# Tuning a nanobody against a bacterial toxin

The starting design is a 124-residue nanobody modelled against a largely helical face of a toxin from a Gammaproteobacteria bacterium.

Target: MKGDGGGDQGDGKGESRSVKWRITVPARRDLAGIWPYTQLRWNAGQADRYLDLLTARIVWLAGNKNLWIVRDDIRDGLFCYGEGRHRIFFTETSGVLTVVRVLHERMDIKRYVK

Starting design: QVQLVESGGGLVQAGGSLTLSCVASGRTSGLRGMGWFRQAPGKEREFVAAIRRSDGSTNYADSVKGRFTISRDDAKNTVYLQMNSLKPEETAVYYCAAVKVPLGAFSADEVDYWGQGTQVTVSS

Modelled complex:
């Protein structure tokens, strides 16, 4: 999906942000799956806060390119950033940050990022 | 395993007001955002408004900002859309939408569950 995940960034215009980002279907599924796992371990309120932190980090990364961690060792053009117990994997093309996966820090990155 | 049921649609004269309601039932605990879309005849379904569960923050389409207000009642698993100063071009089927991953305003393809829709007709 392209440009639509940047809804806060420009679709509604009332609260638009100056940066562009989107989230792929696999990454959206990754994020959706984190909530029930976290809720079972902690509680619904903490799960909400953690998921909000992860999603806010994605928006924040779009405006902070100097903080992106290069992972060309895994795949050309891949970047990552760690938040909590997860790592956000993303690429950038023409000023649009694309989140490709959100994986738990203990997962084998090369198996799940291609 | 989630059902969304809209109510409150109907016929109203231009300049009038309506309140739409959407009740969520089933496994609703993971639904972190709710909102409204609308689809006018011959057009694609478009975003109207959304509200995030965690902090109550809201997002609106520019075309409705200042006239529409989204709110919720967590105890009833219900979201409301107050529509004021309605225009004939706002005639559409209004759909309740729920998402597991709210990222502010969201596109139709990010919606996890849809309601059946409720017709709003604004006469001139």
């Amino acid at each position: 999906m392209k440009g639509d995940g940047g809804g806060d960034q420009g679709d509604g215009k009332g609260e638009s942000r100056s940066v562009k980002w989107r989230i792929t279907v696999p990454a959206r599924r990754d994020l959706a799956g984190i909530w029930p796992y976290t809720q079972l371990r902690w509680n619904a309120g903490q799960a909400d806060r953690y998921l909000d932190l992860l999603t806010a980090r994605i928006v924040w990364l779009a405006g902070n390119k100097n903080l992106w961690i290069v992972r060309d060792d895994i795949r050309d053009g891949l970047f990552c950033y760690g938040e909590g117990r997860h790592r956000i994997f993303f690429t950038e093309t023409s000023g649009v940050l694309t989140v490709v996966r959100v994986l738990h820090e203990r997962m084998d990155i090369k198996r799940y990022v291609k | 395993q989630v059902q969304l049921v809209e109510s409150g649609g109907g016929l109203v004269q231009a300049g009038g007001s309506l309140t739409l309601s959407c009740v969520a039932s089933g496994r609703t605990s993971g639904l972190r955002g709710m909102g409204w879309f609308r689809q006018a005849p011959g057009k694609e379904r478009e975003f109207v408004a959304a509200i995030r569960r965690s902090d109550g923050s809201t997002n609106y389409a520019d075309s409705v900002k200042g006239r529409f207000t989204i709110s919720r009642d967590d105890a009833k698993n219900t979201v409301y859309l107050q529509m004021n100063s309605l225009k004939p071009e706002e005639t559409a089927v209004y759909y309740c939408a729920a998402v597991k991953v709210p990222l502010g305003a969201f596109s139709a393809d990010e919606v996890d569950y849809w309601g059946q829709g409720t017709q709003v007709t604004v006469s001139s």

Numbering is sequential along each chain and follows no antibody scheme. In CDR1, Ser29 and Arg32 rest against target Trp35. Arg32 also joins Arg53 and Ser54 of CDR2 at an acidic patch, target Asp48 and Asp52. In CDR3, Val101 sits against target Arg28, Leu31 and Ala32, Leu103 covers target Trp21, Ile23 and Thr55, and Glu110 and Asp112 meet target Arg28.

All structures and binding outcomes here are computed, with nothing measured experimentally. Each mutant is built from and compared with the incumbent, the best design so far.

## 1. Gly30Phe/Ser54Lys

Predicted affinity is far lower with Gly30Phe/Ser54Lys. Gly30 only grazes target Trp35, while Ser54 lies against target Asp48 and hydrogen-bonds to target Asp52. The mutant cannot be placed reliably. Both substitutions add bulk, so crowding is plausible, but neither can be singled out.

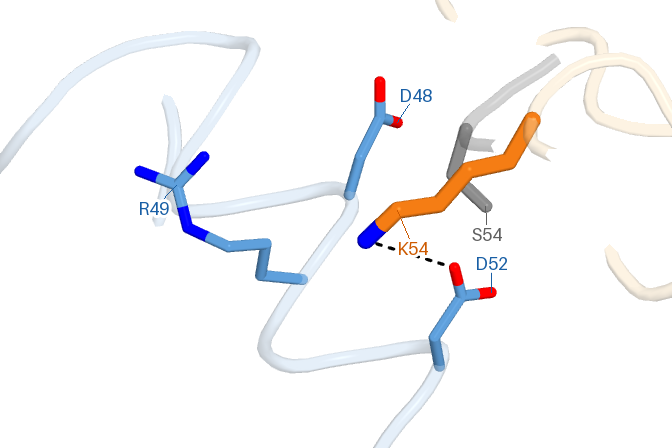
Ser54Lys near target Asp48, Arg49 and Asp52, with the old side chain gray, the new one orange and target residues blue. Throughout, dashed lines are the polar contacts of just the one model drawn; a bond that most other predictions lack is treated as absent in the text.

## 2. Val101Tyr

Val101Tyr is predicted to bind much more weakly than the starting design. Valine fits against target Arg28, Leu31 and Ala32, with a backbone hydrogen bond to that arginine. Tyrosine yields no dependable binding geometry, suggesting that its ring is too large for the site.

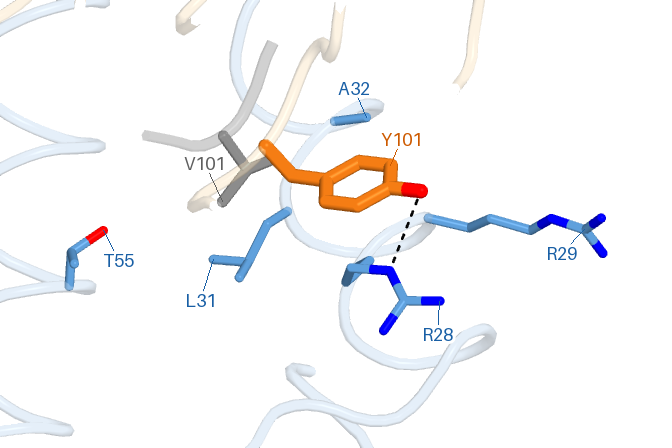
Val101Tyr among target Arg28, Leu31, Ala32 and Thr55.

## 3. Arg32Asp

Arg32Asp underperforms badly in silico. The arginine lies along target Trp35 and Leu51 and forms a salt bridge with target Asp52. With aspartate, the model finds no convincing complex, probably because a short, negative side chain loses that reach and faces an acidic surface.

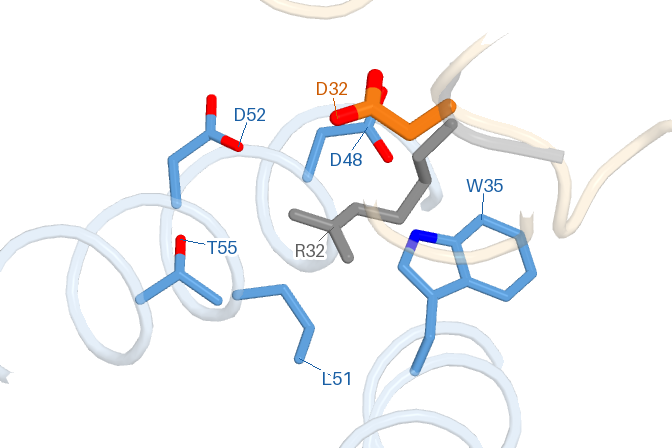
Arg32Asp laid onto the earlier design's pose, beside target Trp35, Asp48, Leu51 and Asp52.

## 4. Arg53Tyr/Leu103Glu

With Arg53Tyr/Leu103Glu, predicted affinity is much lower, so the starting design remains the incumbent. The substitutions remove the charge that pairs with target Asp48 and put an acid where leucine meets target Trp21, Ile23 and Thr55. Either could be costly, and the mutant's placement is too uncertain to describe new contacts.

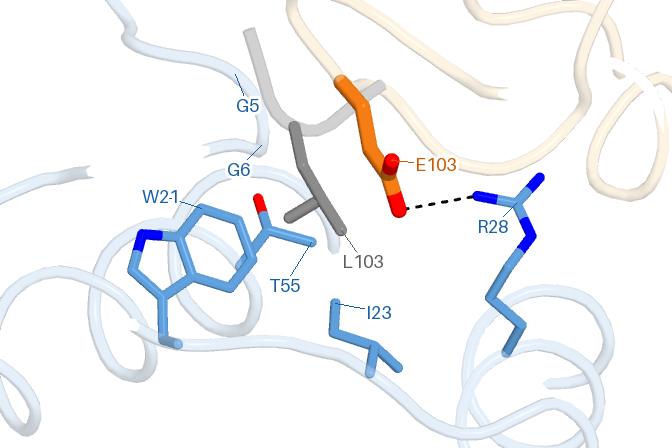
Leu103Glu with target Trp21, Ile23, Arg28 and Thr55.

## 5. Ser29Ala/Leu103Ile

Ser29Ala/Leu103Ile is predicted to bind more tightly and becomes the incumbent. The partners are unchanged: target Trp35 for Ala29, and target Trp21, Ile23 and Thr55 for Ile103. Alanine may suit the aromatic ring better, or isoleucine's branching may fit more snugly, but the two effects cannot be separated.

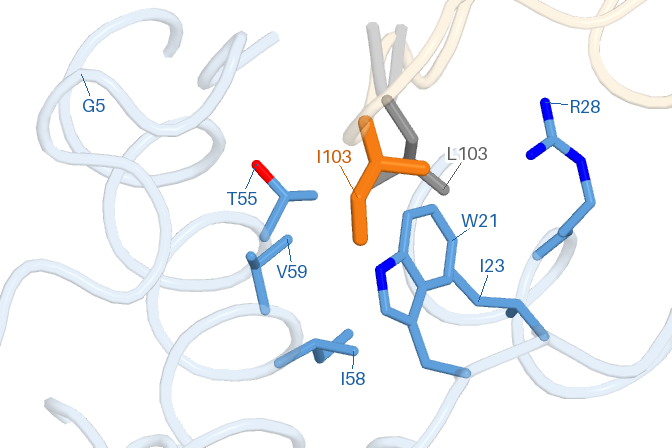
Leu103Ile surrounded by target Trp21, Ile23, Thr55 and Val59.

## 6. Asp112Pro

Asp112Pro has far lower predicted affinity than the new incumbent. Although Asp112 pairs with target Arg28 in the starting design, it has no persistent contact in the incumbent. Even so, the mutant lacks a trustworthy pose. Proline restricts the backbone and removes an amide hydrogen, which may distort the base of CDR3.

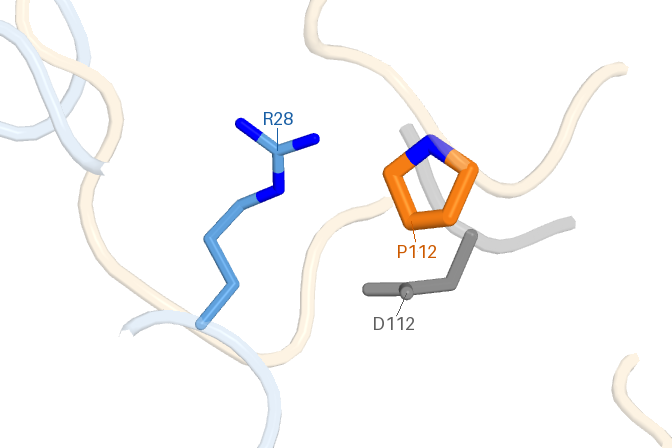
Asp112Pro shown with target Arg28.

## 7. Arg52His

Arg52His leaves predicted affinity about the same and is not kept. The binder's Arg52 forms a salt bridge with the target's Asp52, whereas histidine finds no lasting partner. The nanobody shifts and its Arg32 gains a salt bridge to target Asp48, which may offset the loss.

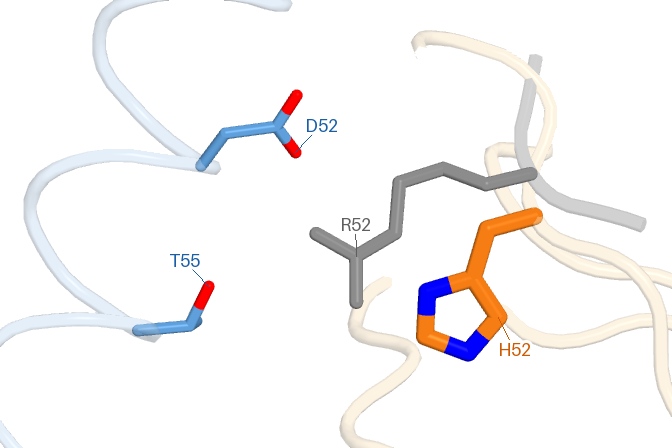
The binder's Arg52His beside target Asp52 and Thr55.

## 8. Glu110Asp

In silico, Glu110Asp is roughly level with the incumbent, so Glu110 stays. Glutamate rests against target Arg28. Aspartate keeps that contact, adds a salt bridge there, and both touches target Met1 and hydrogen-bonds to its backbone. The extra contacts bring no evident gain, perhaps because exposed charge pairs and chain ends often contribute little.

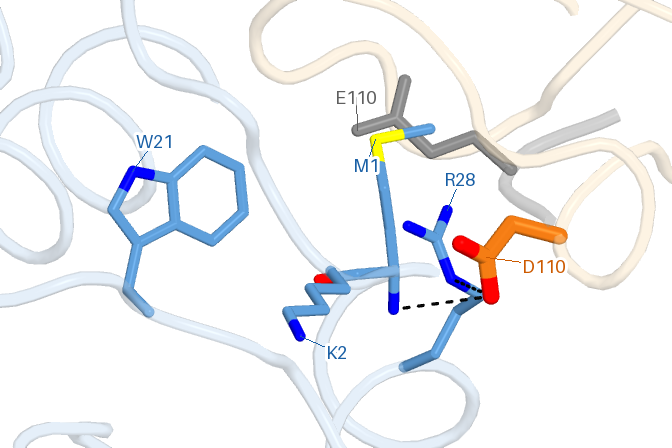
Glu110Asp with target Met1, Lys2, Trp21 and Arg28.

## 9. Val101Thr

The Val101Thr mutant is predicted to bind more weakly. Valine contacts target Leu31 and Ala32 and makes a backbone hydrogen bond to target Arg28; threonine retains only the leucine contact. Since the two side chains have nearly the same shape, the likely problem is a hydroxyl replacing a methyl against a nonpolar surface.

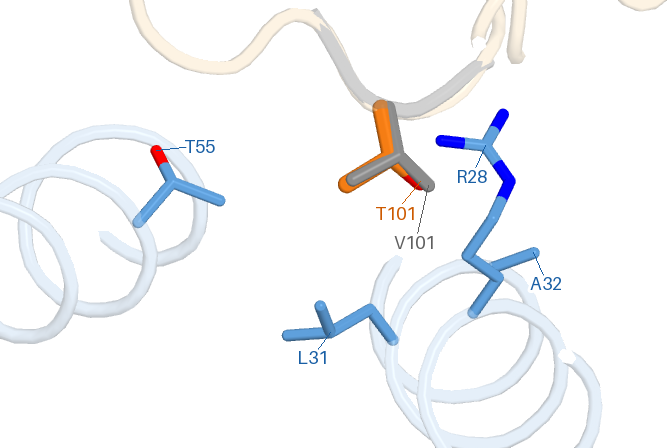
Val101Thr next to target Arg28, Leu31, Ala32 and Thr55.

## 10. Val101Tyr

Val101Tyr, now on the Ser29Ala/Leu103Ile background, underperforms by a wide margin in silico. Tyrosine keeps valine's contacts, reaches target Leu51 and hydrogen-bonds to target Thr55. The pose moves, with binder Arg32 gaining a salt bridge to target Asp48. Accommodating the ring may compromise the overall fit by more than the added contacts repay.

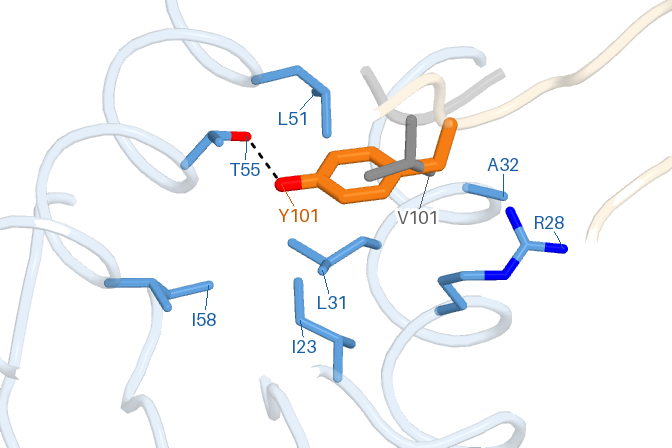
Val101Tyr amid target Arg28, Leu31, Ala32, Leu51 and Thr55.

## 11. Arg52Tyr/Ile103Trp

Predicted affinity is much lower for Arg52Tyr/Ile103Trp. Binder position 52 trades its salt bridge with target Asp52 for contact with target Gly3. Where isoleucine covers target Trp21, Ile23 and Thr55, tryptophan only brushes the first. The nanobody repositions, bringing Val101 against target Arg28. Oversized tryptophan is a reasonable suspect, since Arg52His loses the same bridge harmlessly, but it is not tested alone.

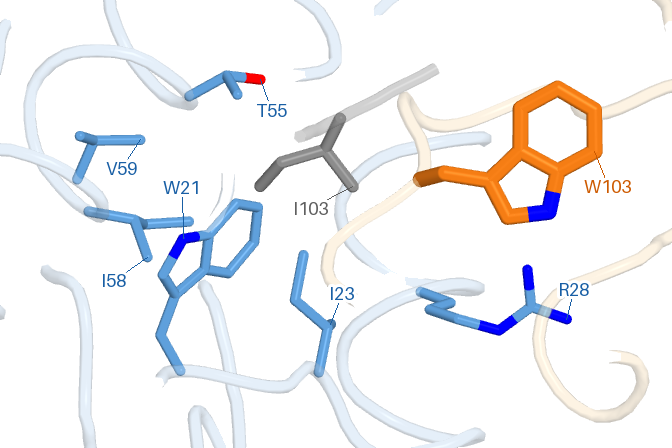
Ile103Trp with target Trp21, Ile23, Thr55 and Val59.

## 12. Ser107Arg

Ser107Arg outperforms the incumbent in silico and is carried forward. Serine in this CDR3 position has no consistent target contact, and arginine only skims target Trp21 and Arg22. These contacts do not explain the gain, especially as one brings two positive charges together.

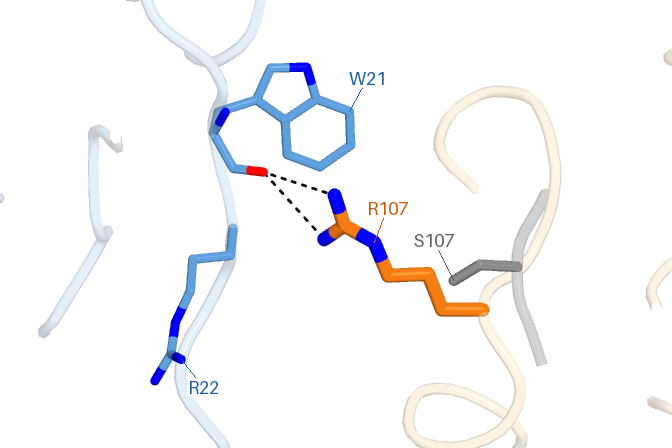
Ser107Arg alongside target Trp21 and Arg22.

## 13. Val101His/Ile103Lys

Val101His/Ile103Lys is predicted to bind far more weakly. In the incumbent, Val101 meets target Leu31 and Ala32, and Ile103 meets target Trp21, Ile23 and Thr55. No reliable complex emerges for the mutant. A polar ring and a charged amine presumably suit these mostly hydrophobic surfaces poorly, though their separate costs are unknown.

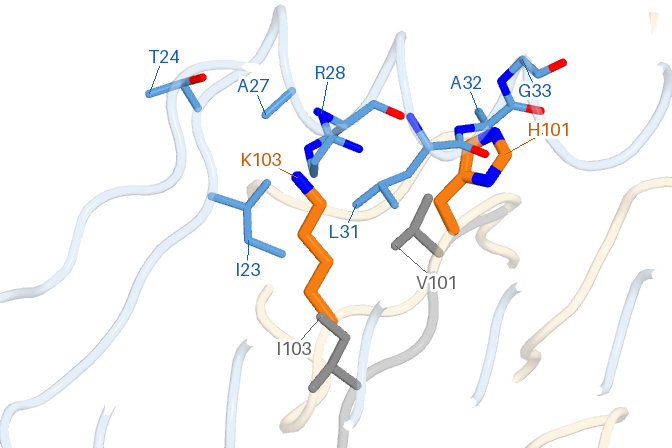
Val101His/Ile103Lys laid onto the earlier design's pose, near target Ile23, Arg28, Leu31 and Ala32.

## 14. Gly30Leu/Pro102Arg

Gly30Leu/Pro102Arg gives lower predicted affinity. Leucine turns glycine's glancing contact with target Trp35 into packing against target Trp35 and Pro36, while Arg102, like proline, hardly reaches target Thr55. Binder Arg32 moves its salt bridge from target Asp52 to target Asp48, and binder Arg52 stops packing against target Asp52. Losing proline's rigidity between Val101 and Ile103 might be the cost, but leucine could also contribute.

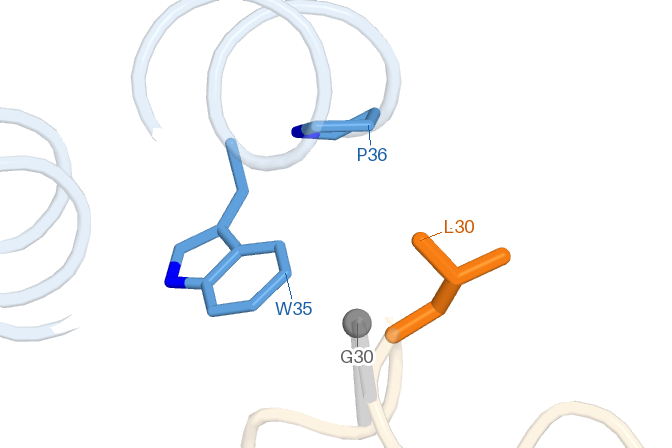
Gly30Leu beside target Trp35 and Pro36.

## 15. Gly30Glu

Predicted affinity is higher with Gly30Glu, which joins the incumbent. Glutamate lies against target Trp35 and Pro36, where glycine offers almost nothing. Binder Arg32 again switches its salt bridge from target Asp52 to target Asp48, and it loses contact with target Leu51. The new packing may help, but leucine reaches the same residues in mutant 14, so glutamate's charge or the retained Pro102 may also matter.

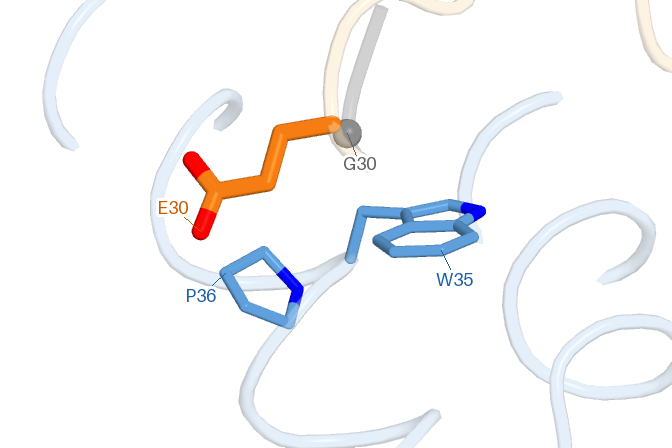
Gly30Glu beside target Trp35 and Pro36.

## 16. Arg32Leu/Arg107Asp

Arg32Leu/Arg107Asp strongly underperforms in silico. Leucine touches target Trp35, Asp48 and Leu51 but cannot reproduce arginine's salt bridge to that aspartate. Arg107 lies against target Gly6 and near target Arg22, whereas Asp107 merely grazes target Lys2. As the pose shifts, binder Arg53 pairs with target Asp48 and binder Arg52 loses its packing on target Asp52. Either substitution could be responsible, and removing the apparent repulsion at position 107 does not rescue the pair.

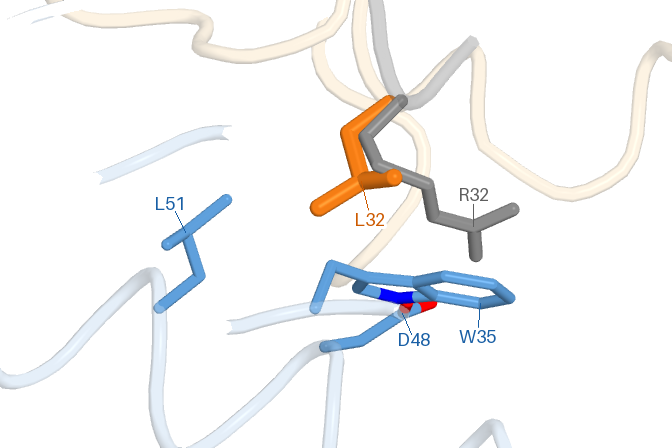
Arg32Leu with target Trp35, Asp48 and Leu51.

## 17. Ala105Asn

Ala105Asn makes essentially no difference to predicted affinity, and alanine is retained. Neither side chain holds a contact with the target, which suggests that this CDR3 position contributes little directly.

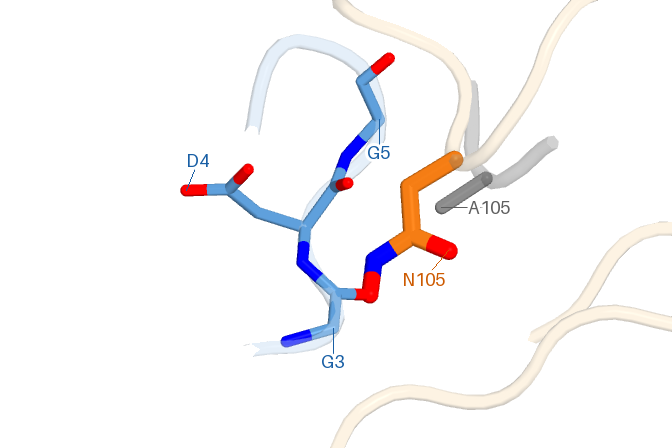
Ala105Asn shown with target Gly3, Asp4 and Gly5.

## 18. Arg32Lys

Arg32Lys is predicted to bind much more weakly. Lysine preserves the charge and the contact with target Trp35, but not the salt bridge to target Asp48. The nanobody shifts, and its Glu30 comes away from target Trp35. Charge alone seems insufficient: arginine's longer reach and flat guanidinium group may let it serve the ring and the acid together.

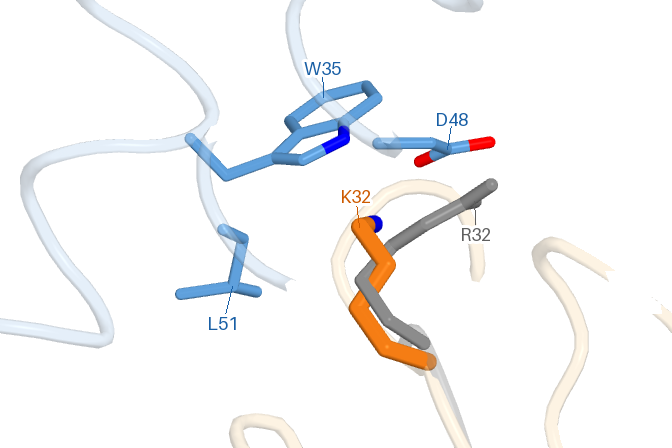
Arg32Lys with target Trp35, Asp48 and Leu51.

## The resulting design and what the target wants

The best design overall is mutant 15, carrying Ser29Ala/Gly30Glu/Leu103Ile/Ser107Arg. Its predicted affinity is far higher than the starting design's, and its interface is modelled with confidence.

Final design: QVQLVESGGGLVQAGGSLTLSCVASGRTAELRGMGWFRQAPGKEREFVAAIRRSDGSTNYADSVKGRFTISRDDAKNTVYLQMNSLKPEETAVYYCAAVKVPIGAFRADEVDYWGQGTQVTVSS

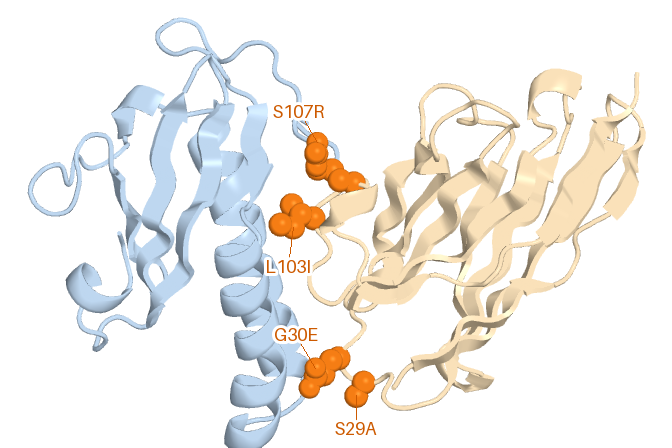
The whole final complex, with the target pale blue, the binder pale orange and side chains that differ from the start as orange spheres.

The predictions favor compact, branched hydrophobic residues in CDR3: valine at 101 against target Leu31 and Ala32, and isoleucine at 103 against target Trp21, Ile23, Thr55 and Val59. Position 110 accepts either acid opposite target Arg28. Arginine is favored over serine at 107, for reasons the contacts leave unclear.

In CDR1, they favor arginine specifically at 32, spanning target Trp35 and Asp48, and glutamate at 30 against target Trp35 and Pro36. Ala29 sits on the same tryptophan, though its benefit is seen only together with Ile103. In CDR2, Ser54 and Arg52 supply polar partners for target Asp52, with histidine tolerated at binder position 52.

The predictions argue against bulky or polar residues at 101, replacing Arg32 even with lysine, and proline at 112. Charged or very large residues at 103 also look unfavorable, although that evidence comes only from double mutants. Extra contacts alone are a poor guide, particularly when the nanobody has to move to make them.